Target, a (2Fe-2S) ferredoxin domain-containing protein from Eubacteriales: MKFSVCVGSACHVKGSYNVLLTLRQLVEEYSLHDQVEVAQMFCDGECVEGVKVRIDDQEIVSLTGAGTRDFFFEKCGHLIEQQ

Starting nanobody: QVKLEESGGGLVQAGGSLRLSCAASGSTSGLYLMGWFRQAPGKEREFVADIYLRIGRAYYADSVKGRFTIYRDNYKNTVYLQMNSLKPEDTAVYYCNAYDPETDEEYWGQGTQVTVSS

Modelled complex:
């Protein structure tokens, strides 16, 4: 599982680092660093709907800082149970 | 205000090595995360590596894992990118960035050119 979080955007998205750091903190908290990678990306798109996150180099979703924890458990909850 | 100054770029043959430096100056006590992006002509800027300044944990793009190493010097507020086994595909302008979570400010350097000849 790979999440690429858009940071440094020309769209002035100040919440992107909150999303990035929250995802990385959750990966460490649940010891998923061997199964889940959280990287940065730079997108030229507008970040009107929230912070863009690409999943496994495919799907792009938009997240808020407040929605990030629920998103993590939705996508990674099964990996925690398989430990 | 934080200012980032990259150095160490240049021309190198494939298989060679370079070390990039990014020195941070100004109000640096709040910096938490520093890293590198790169942009080749006609392509989007892409993530290369970053490092948490406090704990030293580093993250890498898949394309550079095993070849590039990011590390820090706590006394100099400087982050380095050791680039080994360079390929022509690594040719790009390399940009340093930094993030301060207390001010929620990000900072970018002006970039340093790395050119890998085949």

The site spanned a helical face of the target, bearing Tyr17, Leu21, Arg24 and Glu28, and neighbouring strands bearing Lys2, Glu37, Gln40 and Phe42. The nanobody met the helix through its CDR loops and the strands largely through its framework. Residues are numbered sequentially along each chain, not by an antibody scheme, and every change was made to the binder. All structures and outcomes here were computed from predicted interfaces; none was measured. Each variant was compared with the parent sequence, the best design up to that point.

The first variant carried p.Glu106Gln in CDR3, where the glutamate had packed against the target's Tyr17 and hydrogen-bonded to it. The modelled interface improved, and this became the parent sequence. Gln106 kept both interactions, touched the target's His12 and added a hydrogen bond to the backbone of its Val7. An amide can donate hydrogen bonds as well as accept them, and probably costs less to bury than a carboxylate.

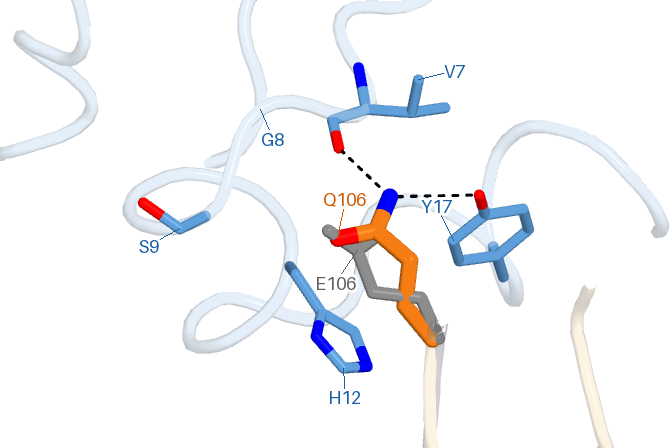
p.Glu106Gln beside target Val7, His12 and Tyr17, with the old side chain in gray, the new one in orange and target residues in blue. The close-ups each come from a single predicted structure, whose polar contacts are dashed; the text counts only contacts that most of the models share.

Next, p.Asp50Tyr was paired with p.Gln106Trp. Asp50, in CDR2, had formed a salt bridge with the target's Arg24 and a hydrogen bond with its Gln40, while Gln106 lay against Val7, His12 and Tyr17. The pair was expected to hurt severely, and no reliable binding mode emerged. Either large ring could have crowded a polar contact, and tyrosine also lacked the charge for the salt bridge.

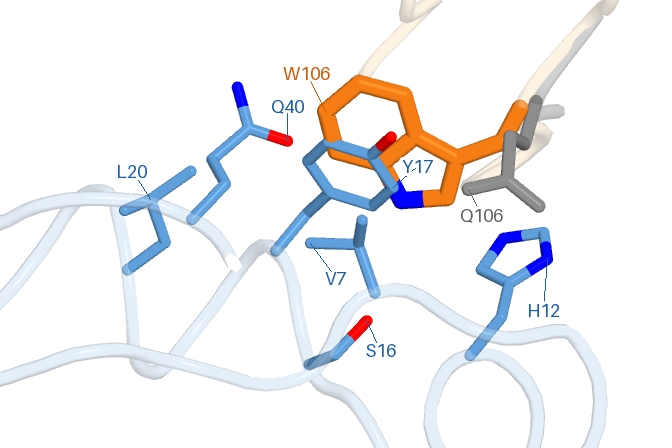
p.Gln106Trp laid onto the earlier pose, near target Val7, His12 and Tyr17.

Another variant combined p.Arg57Lys with p.Gln106Val. Arg57, in CDR2, had packed and paired with the target's Glu28, and Gln106 had hydrogen-bonded to Val7 and Tyr17. The modelled interface was about as good as before, so the parent sequence stayed. Lys57 preserved the salt bridge and Val106 still rested on His12 and Tyr17, although the glutamine's hydrogen bonds and some framework packing went. Charge at 57 and a modest neutral residue at 106 apparently sufficed.

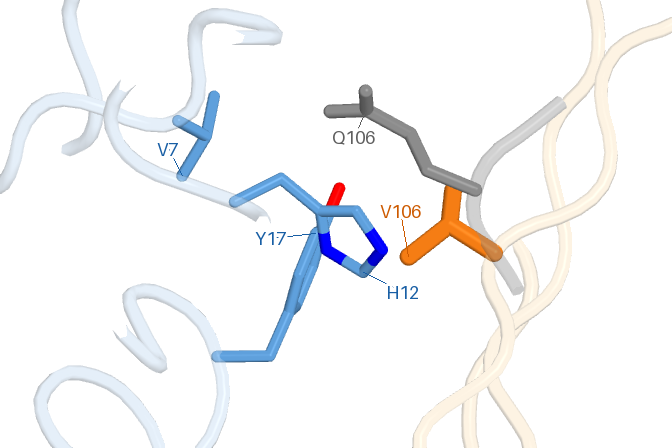
p.Gln106Val with target Val7, His12 and Tyr17.

The single change p.Leu33Gly removed a CDR1 side chain that had leaned on the target's Tyr17. The modelled interface deteriorated sharply, leaving the binder's placement uncertain. Glycine probably left a cavity beside the ring and may have loosened the loop.

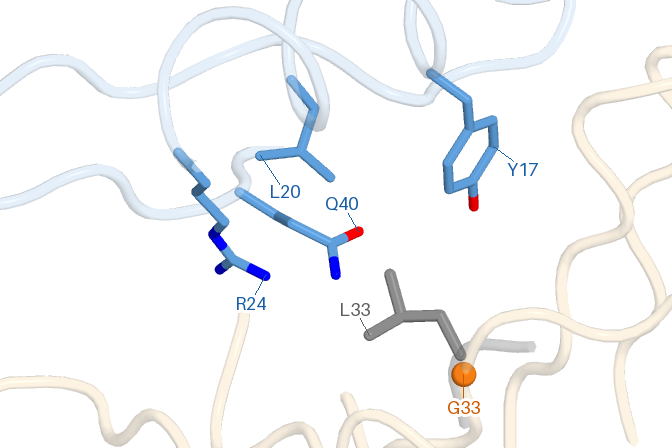
p.Leu33Gly laid onto the earlier pose, near target Tyr17, Leu20, Arg24 and Gln40.

Two tyrosines were replaced in p.Tyr59Leu with p.Tyr99Asp. Tyr59, in CDR2, had lain against the target's Arg24, and Tyr99, in CDR3, against its Tyr17. Together the changes were expected to hurt greatly, and the complex could not be modelled with confidence. A charge in place of aromatic packing was a plausible cause, though this variant could not separate the two changes.

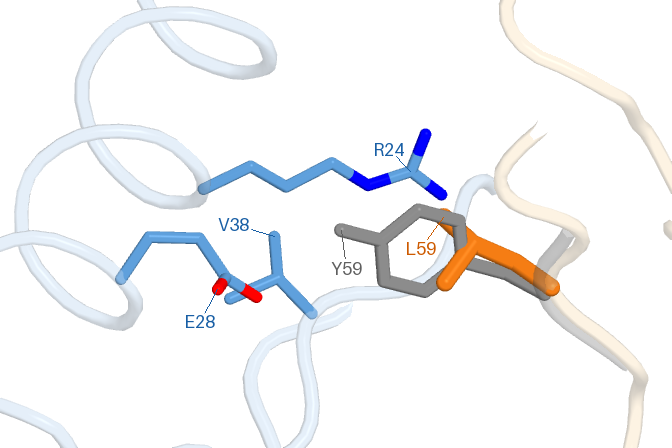
p.Tyr59Leu laid onto the earlier pose, near target Arg24, Glu28 and Val38.

Then p.Leu33Gly returned alongside p.Tyr52Val, shortening both the leucine on the target's Tyr17 and a CDR2 tyrosine that had covered its Leu21 and Arg24. The modelled interface deteriorated badly, with no dependable pose. Glycine had done as much alone, so little could be learned about Val52.

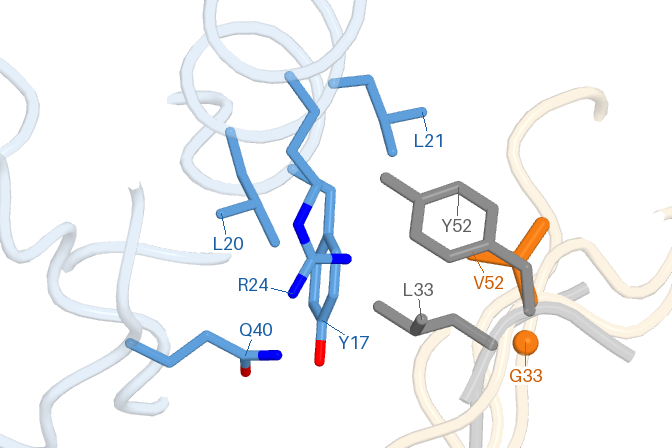
p.Leu33Gly and p.Tyr52Val with target Tyr17, Leu21 and Arg24.

The pairing of p.Leu33Pro and p.Asn97Asp altered two partners of the target's Tyr17: Leu33 had packed on it, and Asn97, in CDR3, had hydrogen-bonded to it. This was expected to hurt heavily, and the binder found no clear position. Proline may have distorted the backbone, or aspartate may have buried an unpaired charge.

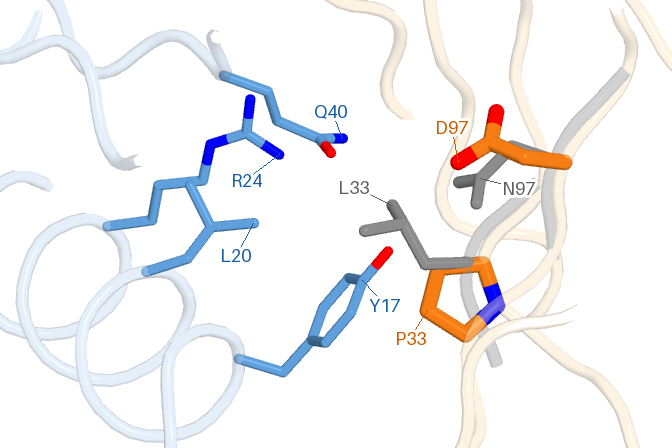
p.Leu33Pro and p.Asn97Asp laid onto the earlier pose, near target Tyr17, Leu20 and Gln40.

In p.Leu33Asn with p.Arg57Ser, small polar residues replaced the leucine touching the target's Tyr17 and the arginine paired with its Glu28. The modelled interface deteriorated steeply and gave no trustworthy arrangement. Loss of hydrophobic packing, of the salt bridge, or of both could have accounted for it.

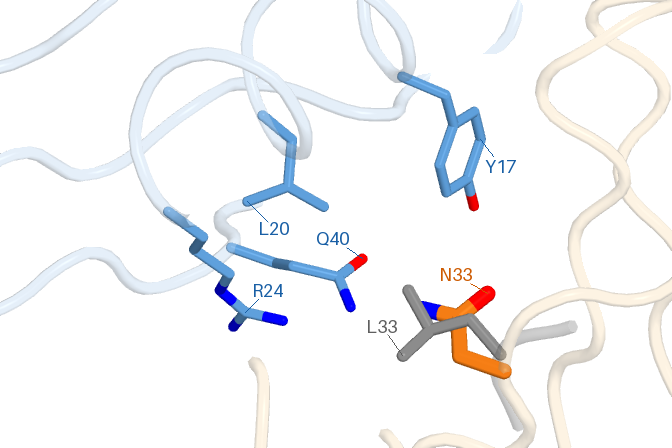
p.Leu33Asn laid onto the earlier pose, near target Tyr17, Leu20 and Arg24.

On its own, p.Asp50Leu replaced the carboxylate that had linked the target's Arg24 and Gln40. It was expected to hurt severely, and the pose became unreliable. Leucine is branched much like aspartate but offers neither charge nor hydrogen bonds, which suggested that filling the space was not enough.

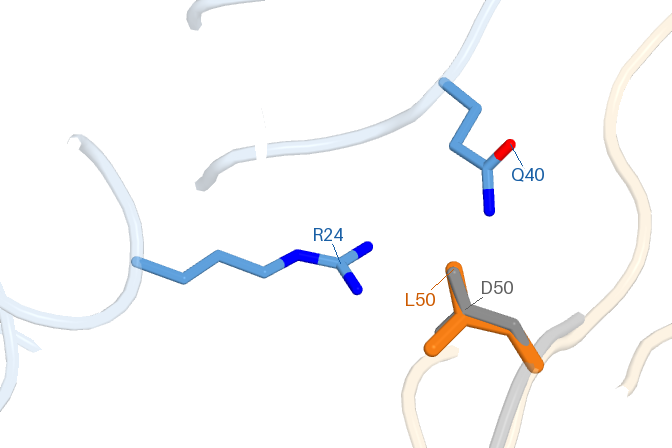
p.Asp50Leu laid onto the earlier pose, near target Arg24 and Gln40.

A further variant joined p.Leu33Trp to p.Gln106Met. Both old residues had touched the target's Tyr17, and Gln106 had also reached Val7 and His12. The modelled interface deteriorated greatly, without a credible binding mode. Since a nonpolar residue had already been tolerated at 106, overcrowding by Trp33 seemed the likelier cause, though it was not isolated.

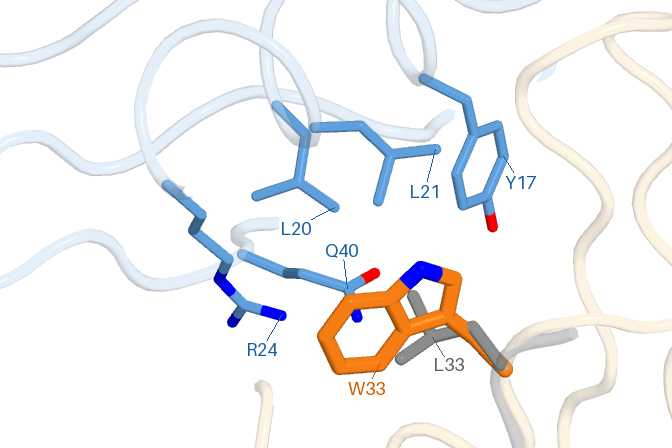
p.Leu33Trp laid onto the earlier pose, near target Tyr17, Leu20, Leu21 and Arg24.

With p.Tyr52Ile, an aliphatic side chain replaced the ring on the target's Leu21 and Arg24. The change was expected to make little difference and was not kept. Ile52 only grazed Arg24. Elsewhere, binder Arg57 reached the target's His33, binder Asp62 approached the like-charged target Asp57, and Gln106 lost its bond to Val7. The ring at 52 appeared dispensable.

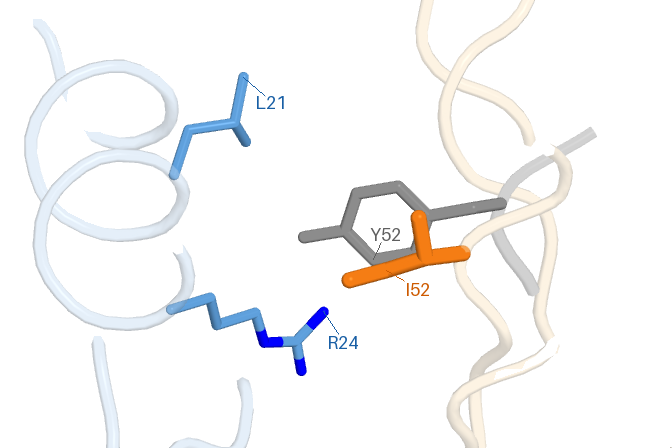
p.Tyr52Ile with target Leu21 and Arg24.

The same tyrosine, still over the target's Leu21 and Arg24, was changed by p.Tyr52Asp, together with p.Asp104Asn in CDR3, where the backbone had hydrogen-bonded to the target's His12. The modelled interface improved, and both changes entered the parent sequence. Neither new residue held a steady contact. Binder Tyr32 gained a hydrogen bond to target Gln25, Ile55 packed on Glu28 and Arg57 hydrogen-bonded to His33, while Gln106 lost touch with Val7 and His12. The loops may have resettled along the helix, but neither change could be credited alone.

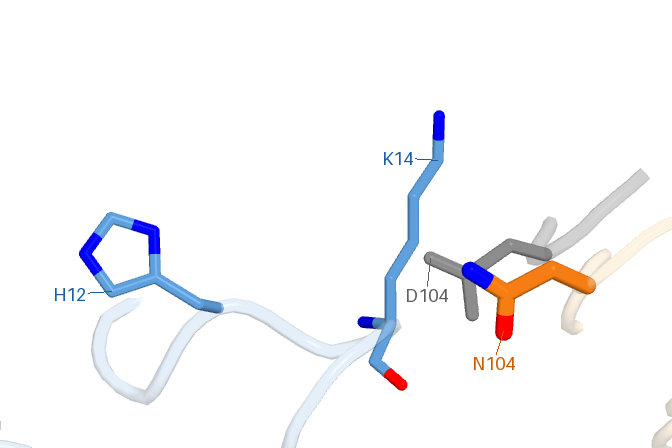
p.Asp104Asn with target His12 and Lys14.

Within CDR2, p.Leu53Glu was combined with p.Tyr59Leu. Leu53 had made no lasting contact, whereas Tyr59 had lain on the target's Arg24. The pair was expected to help and was carried forward. Glu53 stayed clear of the target, and Leu59 packed on its Glu37. Binder Asp52 now formed a salt bridge with Arg24, Ile55 packed on that arginine and Arg57 on Glu28, although Tyr32 left Leu21 and Gln25. Removing the ring may have freed Arg24 to engage a second aspartate, but a contribution from Glu53 could not be excluded.

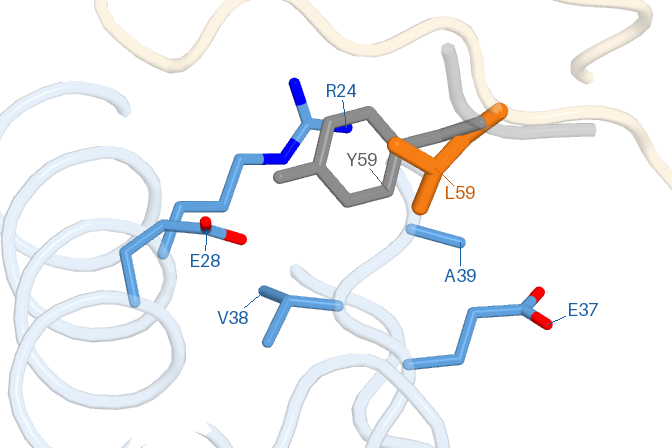
p.Tyr59Leu with target Arg24, Glu28 and Glu37.

The change p.Asp50Glu lengthened by one carbon the side chain bonded to the target's Arg24 and Gln40. The modelled interface deteriorated sharply, and no convincing pose remained. Because the charge was conserved, the position probably demanded aspartate's exact reach as well.

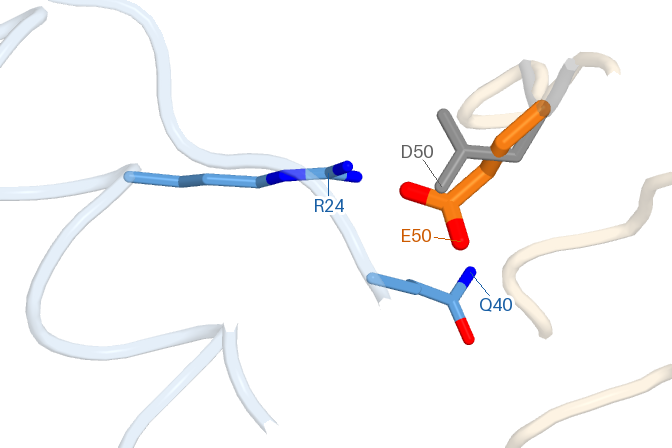
p.Asp50Glu laid onto the earlier pose, near target Arg24 and Gln40.

In CDR1, p.Gly30Ser and p.Tyr32Glu altered residues that had no steady target contact in this parent sequence. The modelled interface was essentially unchanged, and neither was retained. The new residues also stayed off the target, which probably explained the tolerance.

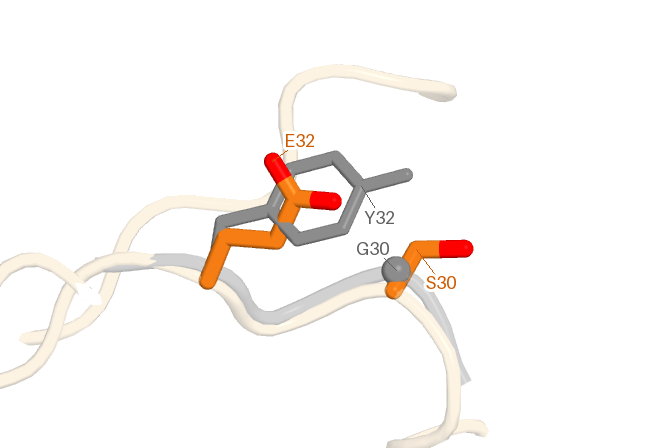
p.Gly30Ser and p.Tyr32Glu, with no target residue close enough to be drawn.

The CDR3 change p.Thr103Glu likewise involved a residue with no regular target partner. It was expected neither to help nor to hurt, and the parent sequence stood. Glu103 found no partner either. Binder Leu59, Tyr99 and Asn104 picked up packing on target Ala39, Val13 and Lys14 respectively, while Asn104 lost a backbone bond to His12 that it made in the parent sequence. These shifts apparently balanced or mattered little.

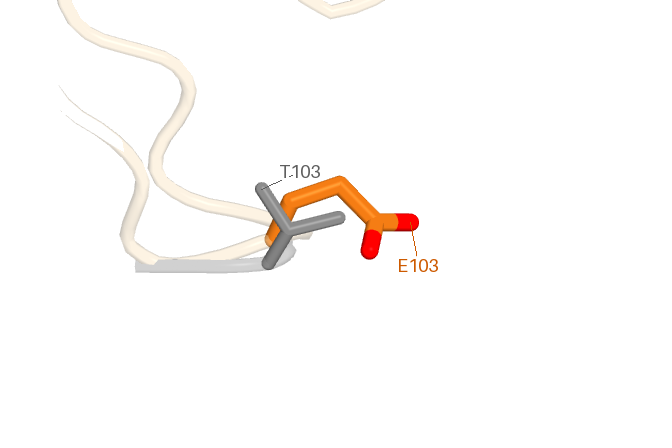
p.Thr103Glu, with no target residue near enough to be shown.

Tested alone, p.Tyr99Asp replaced a ring that now packed on the target's Tyr17 and Leu21. It was expected to hurt greatly, and the binder could not be placed reliably. A short, charged side chain presumably could not cover this hydrophobic patch. That also pointed to Asp99 as the problem in its earlier pairing with Leu59.

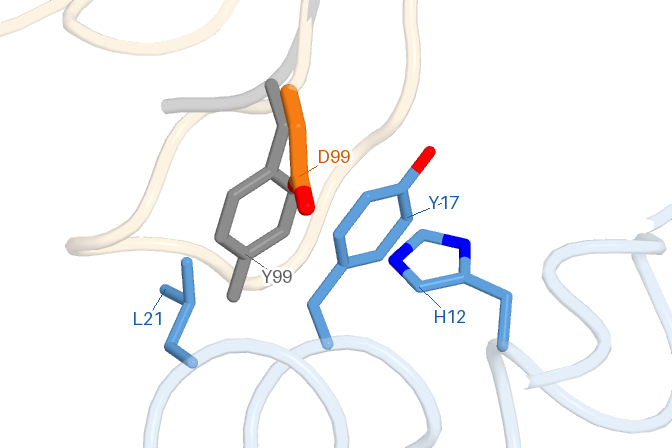
p.Tyr99Asp laid onto the earlier pose, near target His12, Tyr17 and Leu21.

The reversion p.Gln106Glu replaced an amide that hydrogen-bonded to the target's Val7 backbone and both bonded to and packed on its Tyr17. The modelled interface deteriorated severely and lost its defined pose. A partly buried charge may have been costly, but the contacts did not explain why the starting design had accommodated the same glutamate.

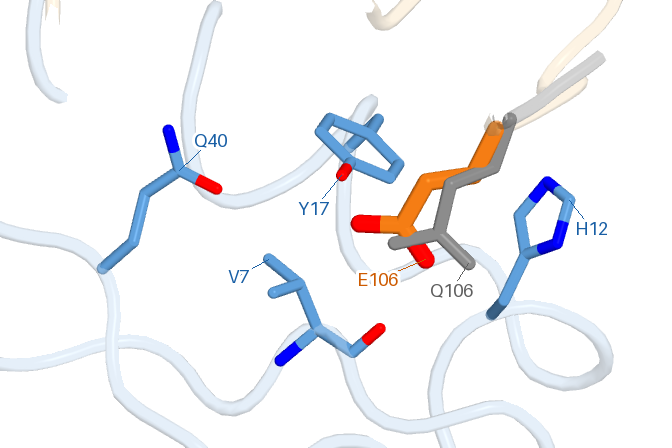
p.Gln106Glu laid onto the earlier pose, near target Val7, His12, Tyr17 and Gln40.

The best design overall carried p.Tyr52Asp, p.Leu53Glu, p.Tyr59Leu, p.Asp104Asn and p.Glu106Gln. Its interface was predicted with confidence and was far better in the model than the starting one.

Final nanobody: QVKLEESGGGLVQAGGSLRLSCAASGSTSGLYLMGWFRQAPGKEREFVADIDERIGRALYADSVKGRFTIYRDNYKNTVYLQMNSLKPEDTAVYYCNAYDPETNEQYWGQGTQVTVSS

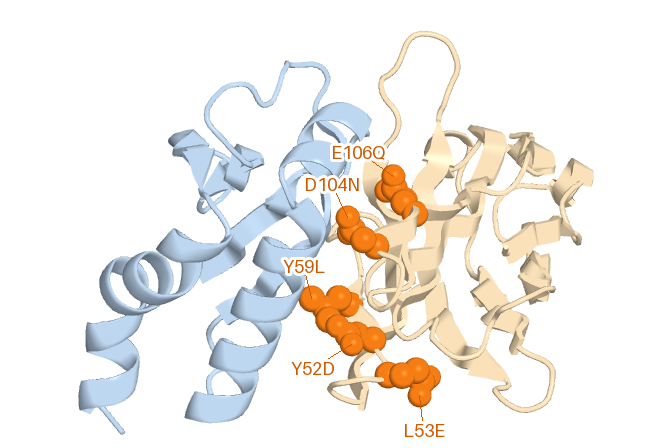
The whole final complex, with the target pale blue, the binder pale orange and the side chains that differ from the start as orange spheres.

For this target, the predictions favored a binder built around its Tyr17 and Arg24. At Tyr17 they favored leucine at binder position 33, tyrosine at 99 and a neutral residue at 106, with glutamine supplying hydrogen bonds. At Arg24 they favored aspartate specifically at 50, which also held Gln40, and the best design added Asp52 with Leu59 nearby. A positive residue at 57 suited the target's Glu28. Binder framework residues Phe37, Arg45, Phe47 and Trp108 covered the target strand running from Ala39 to Phe42, and Asp62 and Lys65 paired with its Lys2 and Glu37, though none of these was varied. Binder positions 30, 32 and 103 tolerated change without gain. The predictions argued against removing the side chain at 33, placing acids at 99 or 106, and altering either the charge or the length of Asp50.